# Mutating an antibody Fv against a bacterial DUF7793 protein

The target was a bacterial DUF7793 domain-containing protein: MIDHIENKFVKYWIEDDILYTVYKDGASIDLSGAIKIVKDRLFLQQGKDFLIYCDLRGVKSVNKSARNYFALEGSVLIKAVALLVNPPLTSAISGFFLKANNPAFKIQIFTEKEDAIEFLNNIKTID

The starting Fv, with its heavy chain (HC) and light chain (LC) each numbered sequentially, was: VH: QVQLVQSGAEVKKPGASVKVSCKAFGYTSTSYLIHWVRQAPGQGLEWVGWIIFDDDETNYAQKFQGRVTMTRDTSISTAYMELSRLRSDDTAVYYCARSEMFKYYFAIWGQGTMVTVSS VL: DIQMTQSPSSVSASVGDRVTIACRASESVGSYLNWYQQRPGKAPQLLIYAASNLQSGVPSRFSGSGSGTDFTLTINSLQPEDFATYYCQQYYQIPLTFGGGTKLEIK

Predicted starting complex, target first:
Amino acid sequence: MIDHIENKFVKYWIEDDILYTVYKDGASIDLSGAIKIVKDRLFLQQGKDFLIYCDLRGVKSVNKSARNYFALEGSVLIKAVALLVNPPLTSAISGFFLKANNPAFKIQIFTEKEDAIEFLNNIKTID
Amino acid sequence: QVQLVQSGAEVKKPGASVKVSCKAFGYTSTSYLIHWVRQAPGQGLEWVGWIIFDDDETNYAQKFQGRVTMTRDTSISTAYMELSRLRSDDTAVYYCARSEMFKYYFAIWGQGTMVTVSS
Amino acid sequence: DIQMTQSPSSVSASVGDRVTIACRASESVGSYLNWYQQRPGKAPQLLIYAASNLQSGVPSRFSGSGSGTDFTLTINSLQPEDFATYYCQQYYQIPLTFGGGTKLEIK
Repeated sequence: MIDHIENKFVKYWIEDDILYTVYKDGASIDLSGAIKIVKDRLFLQQGKDFLIYCDLRGVKSVNKSARNYFALEGSVLIKAVALLVNPPLTSAISGFFLKANNPAFKIQIFTEKEDAIEFLNNIKTID
Repeated sequence: QVQLVQSGAEVKKPGASVKVSCKAFGYTSTSYLIHWVRQAPGQGLEWVGWIIFDDDETNYAQKFQGRVTMTRDTSISTAYMELSRLRSDDTAVYYCARSEMFKYYFAIWGQGTMVTVSS
Repeated sequence: DIQMTQSPSSVSASVGDRVTIACRASESVGSYLNWYQQRPGKAPQLLIYAASNLQSGVPSRFSGSGSGTDFTLTINSLQPEDFATYYCQQYYQIPLTFGGGTKLEIK
């Protein structure tokens, strides 16, 4: 069973029923990159939804076509997301995920990894 | 060569509005933030807000909510800041500055636009 | 809002001196602090980002240190072009806020 994937932009793995997503430092994401990122995530998920830990601190930029792609095709098979960002918490990247996606799933933003993981673990134990 | 060039000085009366422009040269990407920062004569720097240049999303300092509107026109690589209901303490040099979308330090600044509000 | 306090508000120094400028945040900002230089009549220029990283093209006589609430900009072997006003700026929290500035004058 494949439980990890790495591409040009991101590293994915599954641990304790959480899908971990870590963006590589300096990642600049265009439409073709967004398509690859989502395709690899969905391949790893094998039709199952996940709690997702998403470390965005390495991302340099996401262009408009990529942002639109994430908002439409990139929102499937998600139970909840913890986003780890560089400050400020109301940064442009945070606003993108909160406003553009208008998500059908619980999403919360953190600047500390431990708080992000605690958030996901709390959802796991309640469900 | 990357630079930001702003519109010229403005003199306004209290209650009027002003719209300052900031044109980008030498850029091939539109995935960045334009920030506006002002400086009253003899005073320090004050952040007004930002706009995502390839989108119309903005974030304004609470002090300016309801009086400031930031816009952009990607076809001419130009950002705008409009400040309404001007008062004398809005007299300042208004700078535009660029940051990366997700890293908030201002490596590139416009030359500044003096806005004077007087009776 | 996070208030940034700089000290001193002004300092007189001679070419060749070592100068230290302090910046204090009203609450922890981690390492999310920048330093700018502003010469009279000019726009600010970035010197240091993320507390201690020198911006490209900035002379090595400039250095930044600190984390949390207390930060320092140091200028070793002051040069004539260094007479300017220096600002710290936090980016840990919106609104982005600047210190009140430190004016460095020739003695």

All structures and binding outcomes here were computed predictions, and none was measured in an experiment.

## 1. HC W50Y/D54I

HC W50Y/D54I was predicted to diminish binding sharply, so the starting Fv remained the template. Originally, HC W50 lay against target A92, and HC D54 formed a salt bridge with target R67. The mutant could not be placed reliably on the target. Isoleucine cannot form that bridge, but the pair left each mutation's share unclear.

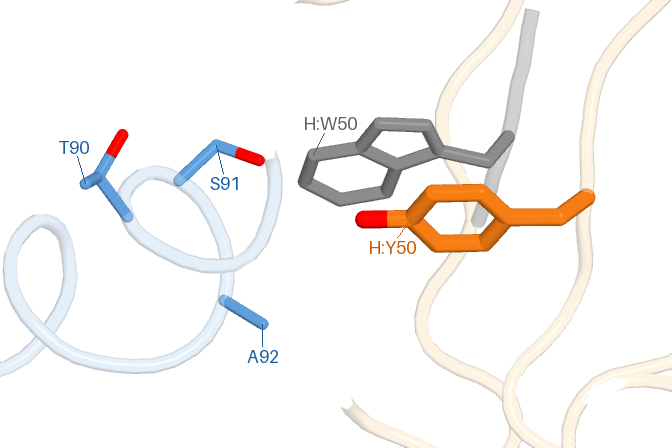
HC W50Y is shown with target T90, S91 and A92, with the old side chain gray, the new one orange and target residues blue. Here and below, any dashes link polar atoms that lie close in one sampled model; the text goes by what most predictions agree on, which may be fewer bonds.

## 2. HC D54N

HC D54N came out far behind in the prediction. No dependable binding geometry emerged. Asparagine keeps roughly the shape of aspartate without its charge, which suggested that the salt bridge to target R67 was an important anchor.

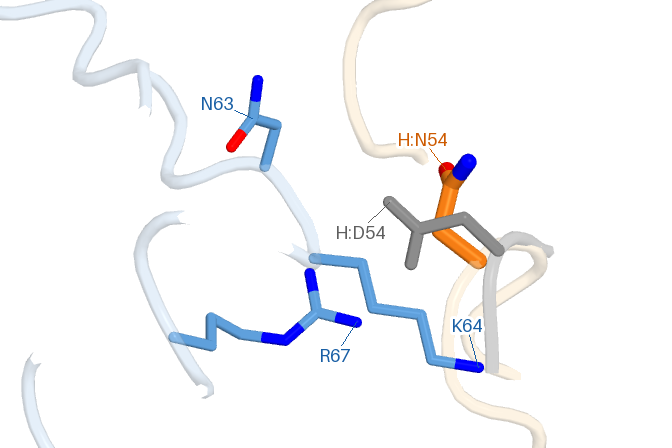
HC D54N, overlaid on the template's pose, appears with target N63, K64 and R67.

## 3. LC Y32W

LC Y32W left predicted binding about the same and was not kept. The tyrosine had rested on target P87, and the larger tryptophan reached N86 as well. HC D54 also gained a hydrogen bond to the backbone of target K64. Aromatic rings pair well with proline, and either ring seemed adequate here.

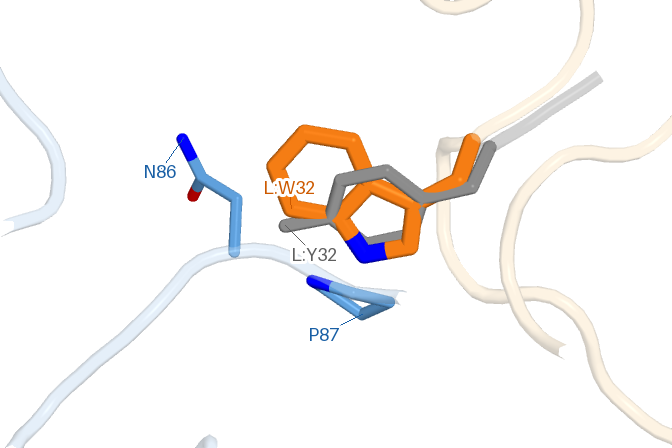
LC Y32W is shown beside target N86 and P87.

## 4. HC M101N

A large predicted loss followed HC M101N. The methionine had only grazed target K60, V62, R67 and A92, yet the mutant's placement became uncertain. Such light contacts did not explain the loss, although a short polar side chain may have supported the CDR-H3 loop less well.

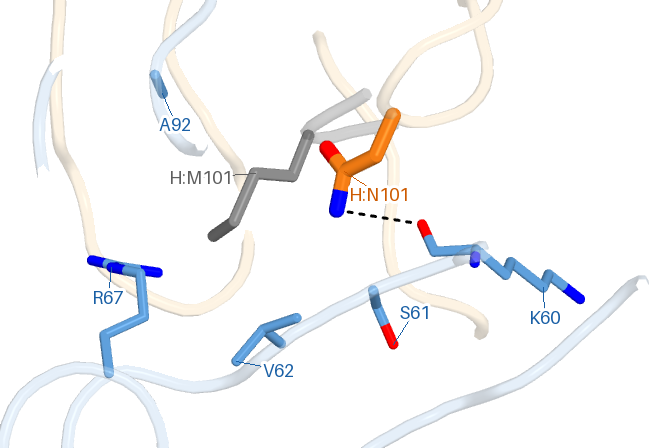
HC M101N appears with target K60, S61, V62, R67 and A92.

## 5. LC Y91A

LC Y91A came out level with the template in the prediction and was set aside. Tyrosine and alanine both merely skimmed target P87 and P88, so the large ring apparently contributed little at this CDR-L3 position.

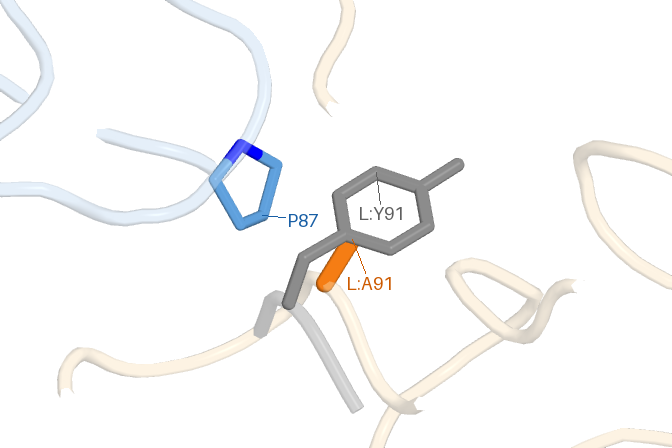
LC Y91A is drawn with target P87.

## 6. HC N59Q/LC Y92W

HC N59Q/LC Y92W was predicted to diminish binding. HC position 59 stayed in faint contact with target T90. LC W92 kept the tyrosine's contact with target P87 and extended to T111, while HC W50 picked up target S91. These added contacts did not account for the loss, and neither mutation could be singled out.

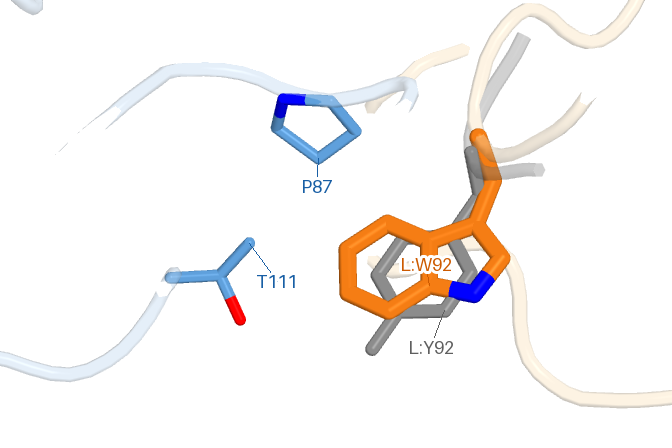
LC Y92W is shown with target P87 and T111.

## 7. LC Y92V

Predicted binding hardly moved with LC Y92V, and the template stood. Valine replaced the ring's firm contact on target P87 with glancing ones along P87, P88 and L89. Changes elsewhere may have compensated: HC W50 met target S91, HC D54 hydrogen-bonded to the target K64 backbone, and the HC F102 backbone hydrogen-bonded to target N86.

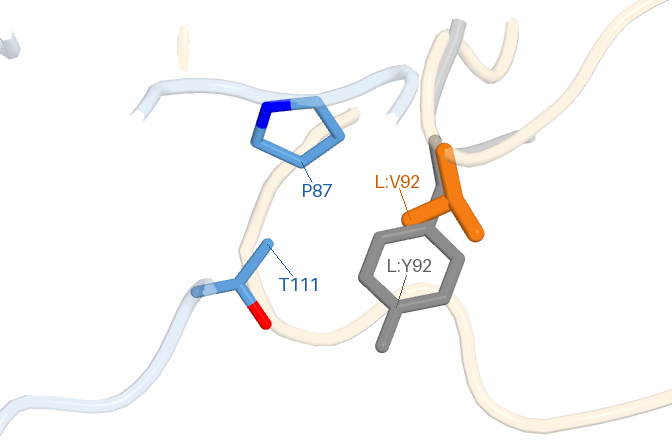
LC Y92V appears beside target P87 and T111.

## 8. HC S31D/LC Q93R

HC S31D/LC Q93R gave neither a predicted gain nor a loss and was not carried forward. HC S31 had leaned on target N63, whereas aspartate contacted target S61 and hydrogen-bonded to it. LC R93, like the glutamine, only brushed target P88. The pair seemed to trade one contact for another of similar value.

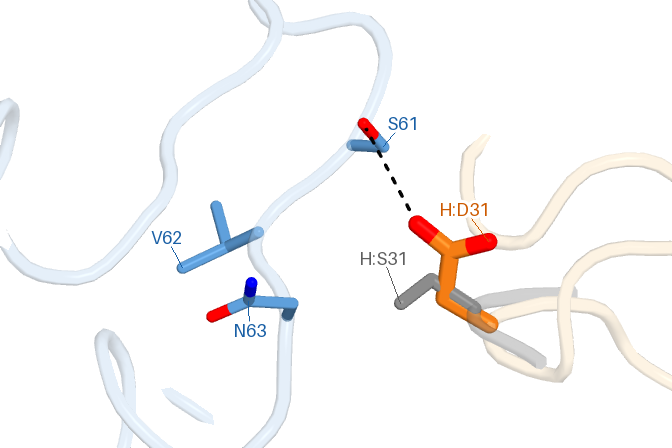
HC S31D is drawn with target S61, V62 and N63.

## 9. HC W50I

HC W50I roughly tied with the template in the prediction and was not adopted. The smaller isoleucine gave up close contact with target A92, only skirting it and T90. HC I52 gained contact with target F96, and HC E57 with target A92 and G95, while HC F102 lost target I93. Neighbors may have made up for the missing ring.

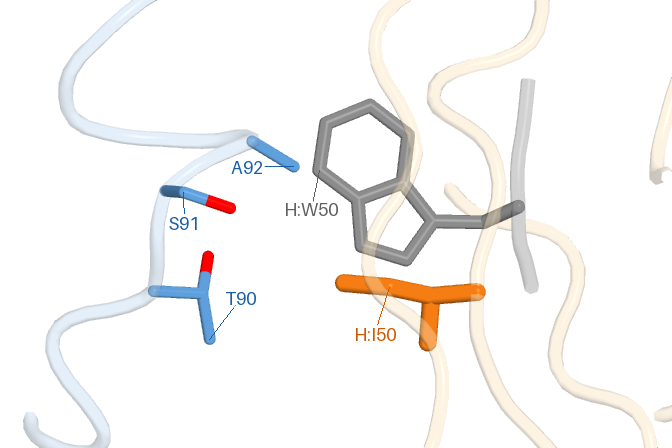
HC W50I is shown with target T90, S91 and A92.

## 10. HC E100L/LC Y91F

HC E100L/LC Y91F produced a large predicted loss. In the template, HC E100 lay along target K60, and LC Y91 made little contact with target P87 and P88. The mutant had no trustworthy placement. Since LC position 91 had tolerated alanine, removing an acid beside a lysine was the likelier cause, though it was not tested alone.

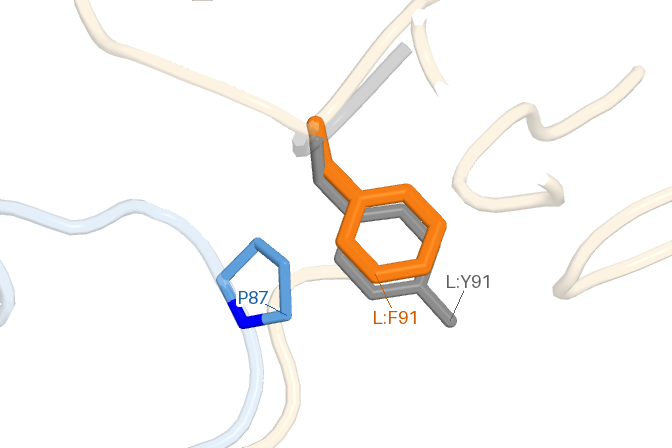
LC Y91F appears with target P87.

## 11. HC D54W/F102L

HC D54W/F102L fell far behind in the prediction. HC D54 had paired with target R67, and HC F102 had sat against target V59, K60 and I93. The mutant complex was too uncertain to interpret. Given the HC D54N result, losing the charge could have been enough, leaving the leucine's effect unknown.

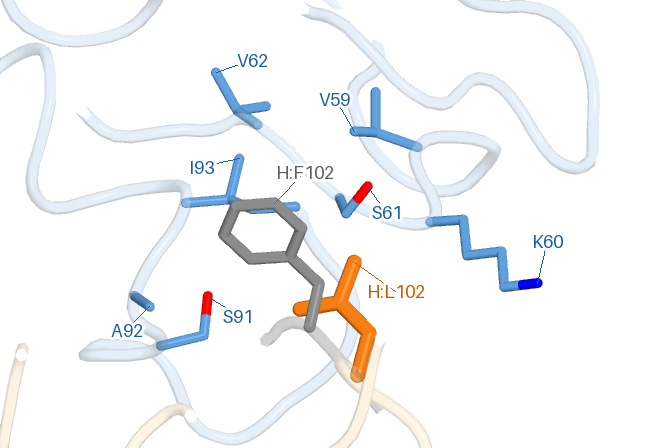
HC F102L is shown among target V59, K60, S61, V62, S91, A92 and I93.

## 12. HC S31R/LC Y92A

HC S31R/LC Y92A was predicted to diminish binding greatly. The serine had contacted target N63 and the tyrosine target P87, but no reliable arrangement emerged for their replacements. Arginine may have been crowded or repelled near target K64 and R67, or alanine may have offered the proline too little surface, less even than valine.

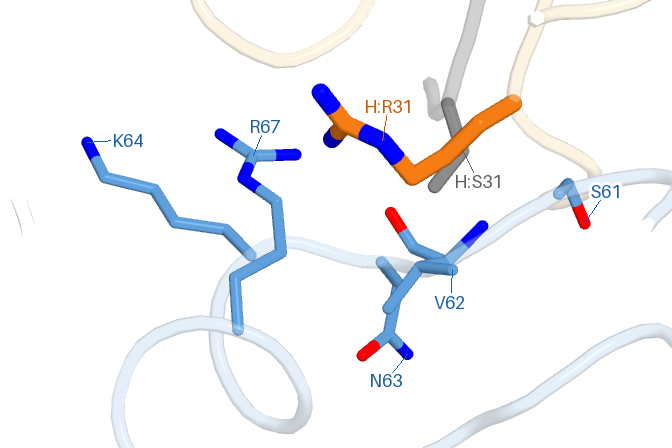
HC S31R is drawn with target S61, V62, N63, K64 and R67.

## 13. LC Y91H

LC Y91H was predicted to boost binding greatly, and this mutant became the template. Where tyrosine had only skimmed target P87 and P88, histidine hydrogen-bonded to the P87 backbone. Its ring NH can donate to a proline carbonyl, as alanine and phenylalanine side chains cannot, which plausibly explained the gain.

The heavy chain's contacts shifted too. HC S31 gained a hydrogen bond to target R67, and HC W50 settled against target P88 and I93. HC D55 lost its salt bridge to target R67, and HC F102 its contact with target I93.

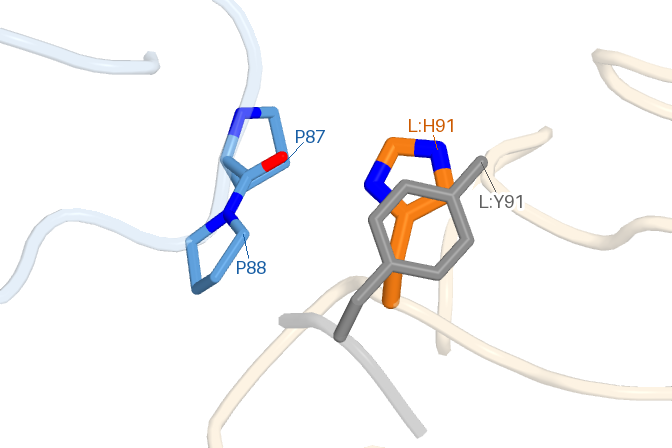
LC Y91H is shown beside target P87 and P88.

## 14. LC Q93W

Against the template carrying LC Y91H, LC Q93W came out far behind in the prediction. Tryptophan, like glutamine, scarcely reached target P88. Elsewhere, the hydrogen bond from HC S31 to target R67 disappeared, as did a salt bridge that HC D55 made with target K99 in this template. The bulky ring may have shifted how the Fv sat.

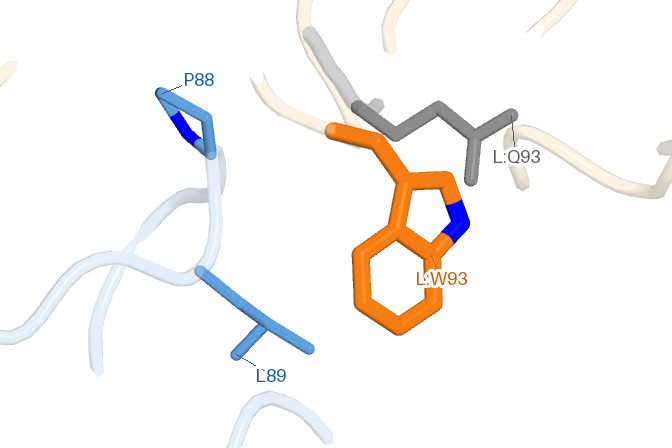
LC Q93W appears with target P88 and L89.

## 15. HC I52A/LC Y92F

With HC I52A/LC Y92F, predicted binding held steady and the template was retained. HC I52 had contacted target F96, whereas alanine found no consistent partner. LC F92 still rested on target P87, so that contact did not seem to need the hydroxyl.

HC D55 switched from target K99 to R67, the HC D54 backbone hydrogen-bonded to target K64, and HC M101 met target S61. HC S31 lost its bond to target R67, and HC W50 lost target I93. These changes may have canceled out.

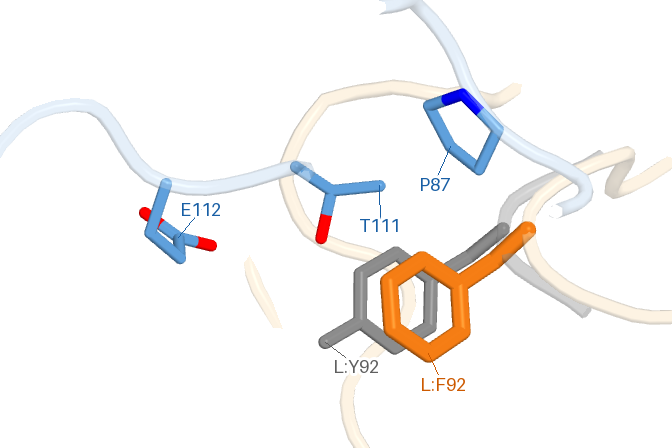
LC Y92F is drawn with target P87, T111 and E112.

## 16. HC S29K/F102L

HC S29K/F102L brought a predicted gain, and both mutations were kept. HC position 29 stayed peripheral, brushing target S28 instead of N63. HC F102 had contacted target V59, V62 and F97. Of these, leucine kept only V59, but it preserved the backbone hydrogen bond to target N86 and added a backbone-to-backbone bond with target K60.

HC S31 exchanged its bond to target R67 for contact with N63, and HC D55 moved from target K99 back to R67. HC M101 met target S61, while HC W50 lost target I93. The smaller leucine may have let the backbones approach, but neither mutation was tested alone. Its presence here further implicated HC D54W in mutant 11.

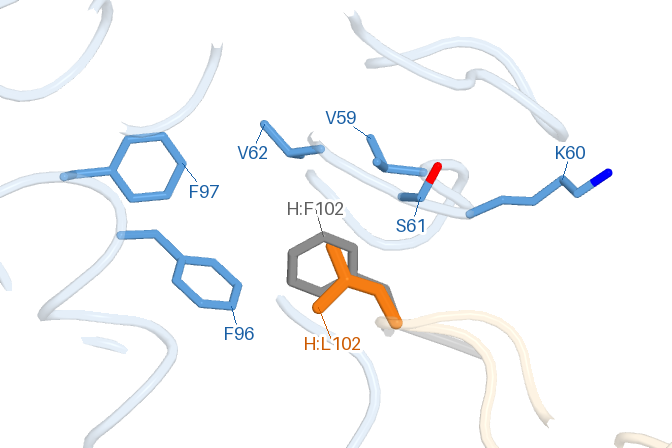
HC F102L is shown with target V59, K60, S61, V62, F96 and F97.

## The resulting Fv

The best design carried HC S29K/F102L and LC Y91H, and it came out far ahead of the starting Fv in the prediction, with a confidently modelled interface.

Its sequence was: VH: QVQLVQSGAEVKKPGASVKVSCKAFGYTKTSYLIHWVRQAPGQGLEWVGWIIFDDDETNYAQKFQGRVTMTRDTSISTAYMELSRLRSDDTAVYYCARSEMLKYYFAIWGQGTMVTVSS VL: DIQMTQSPSSVSASVGDRVTIACRASESVGSYLNWYQQRPGKAPQLLIYAASNLQSGVPSRFSGSGSGTDFTLTINSLQPEDFATYYCQQHYQIPLTFGGGTKLEIK

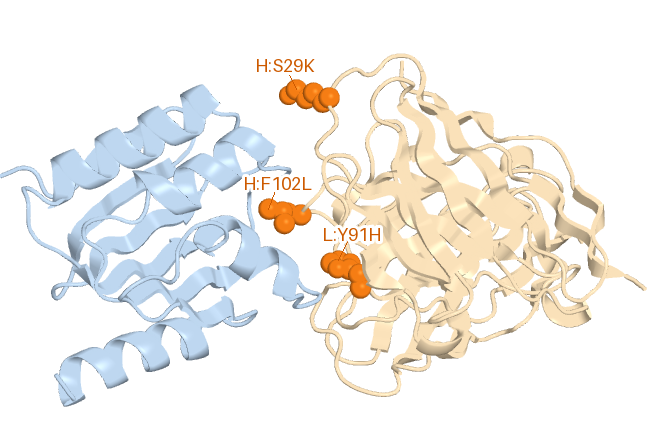
The whole final complex is shown with the target pale blue, the Fv pale orange and side chains that differ from the start as orange spheres.

## What the predictions favored

On the target's basic patch, the predictions favored acidic partners. In the final model, HC D54 and D55 both formed salt bridges with target R67, and HC E100 formed one with target K60. The evidence was clearest for HC D54, where even asparagine caused a large predicted loss.

In CDR-H3, they favored methionine at HC 101 and, together with HC K29, leucine at HC 102. The backbones of HC M101 and L102 both bonded to that of target K60. Next to them, HC K103 formed a salt bridge with target D25, though this position was never varied.

Around target P87 and P88, they favored a compact hydrogen-bond donor, LC H91, amid the aromatic and nonpolar surfaces of LC Y32, Y92 and I94 and HC W50 and Y104. This rim had some latitude, since LC Y32W, LC Y92V and HC W50I were each tolerated in the starting Fv.

The predictions argued against removing the charge at HC 54, placing asparagine at HC 101, or placing tryptophan at LC 93. HC E100L and S31R were also suspect, though seen only in pairs. Overall, they favored matched charges and well-placed hydrogen bonds to the target's backbone over larger side chains.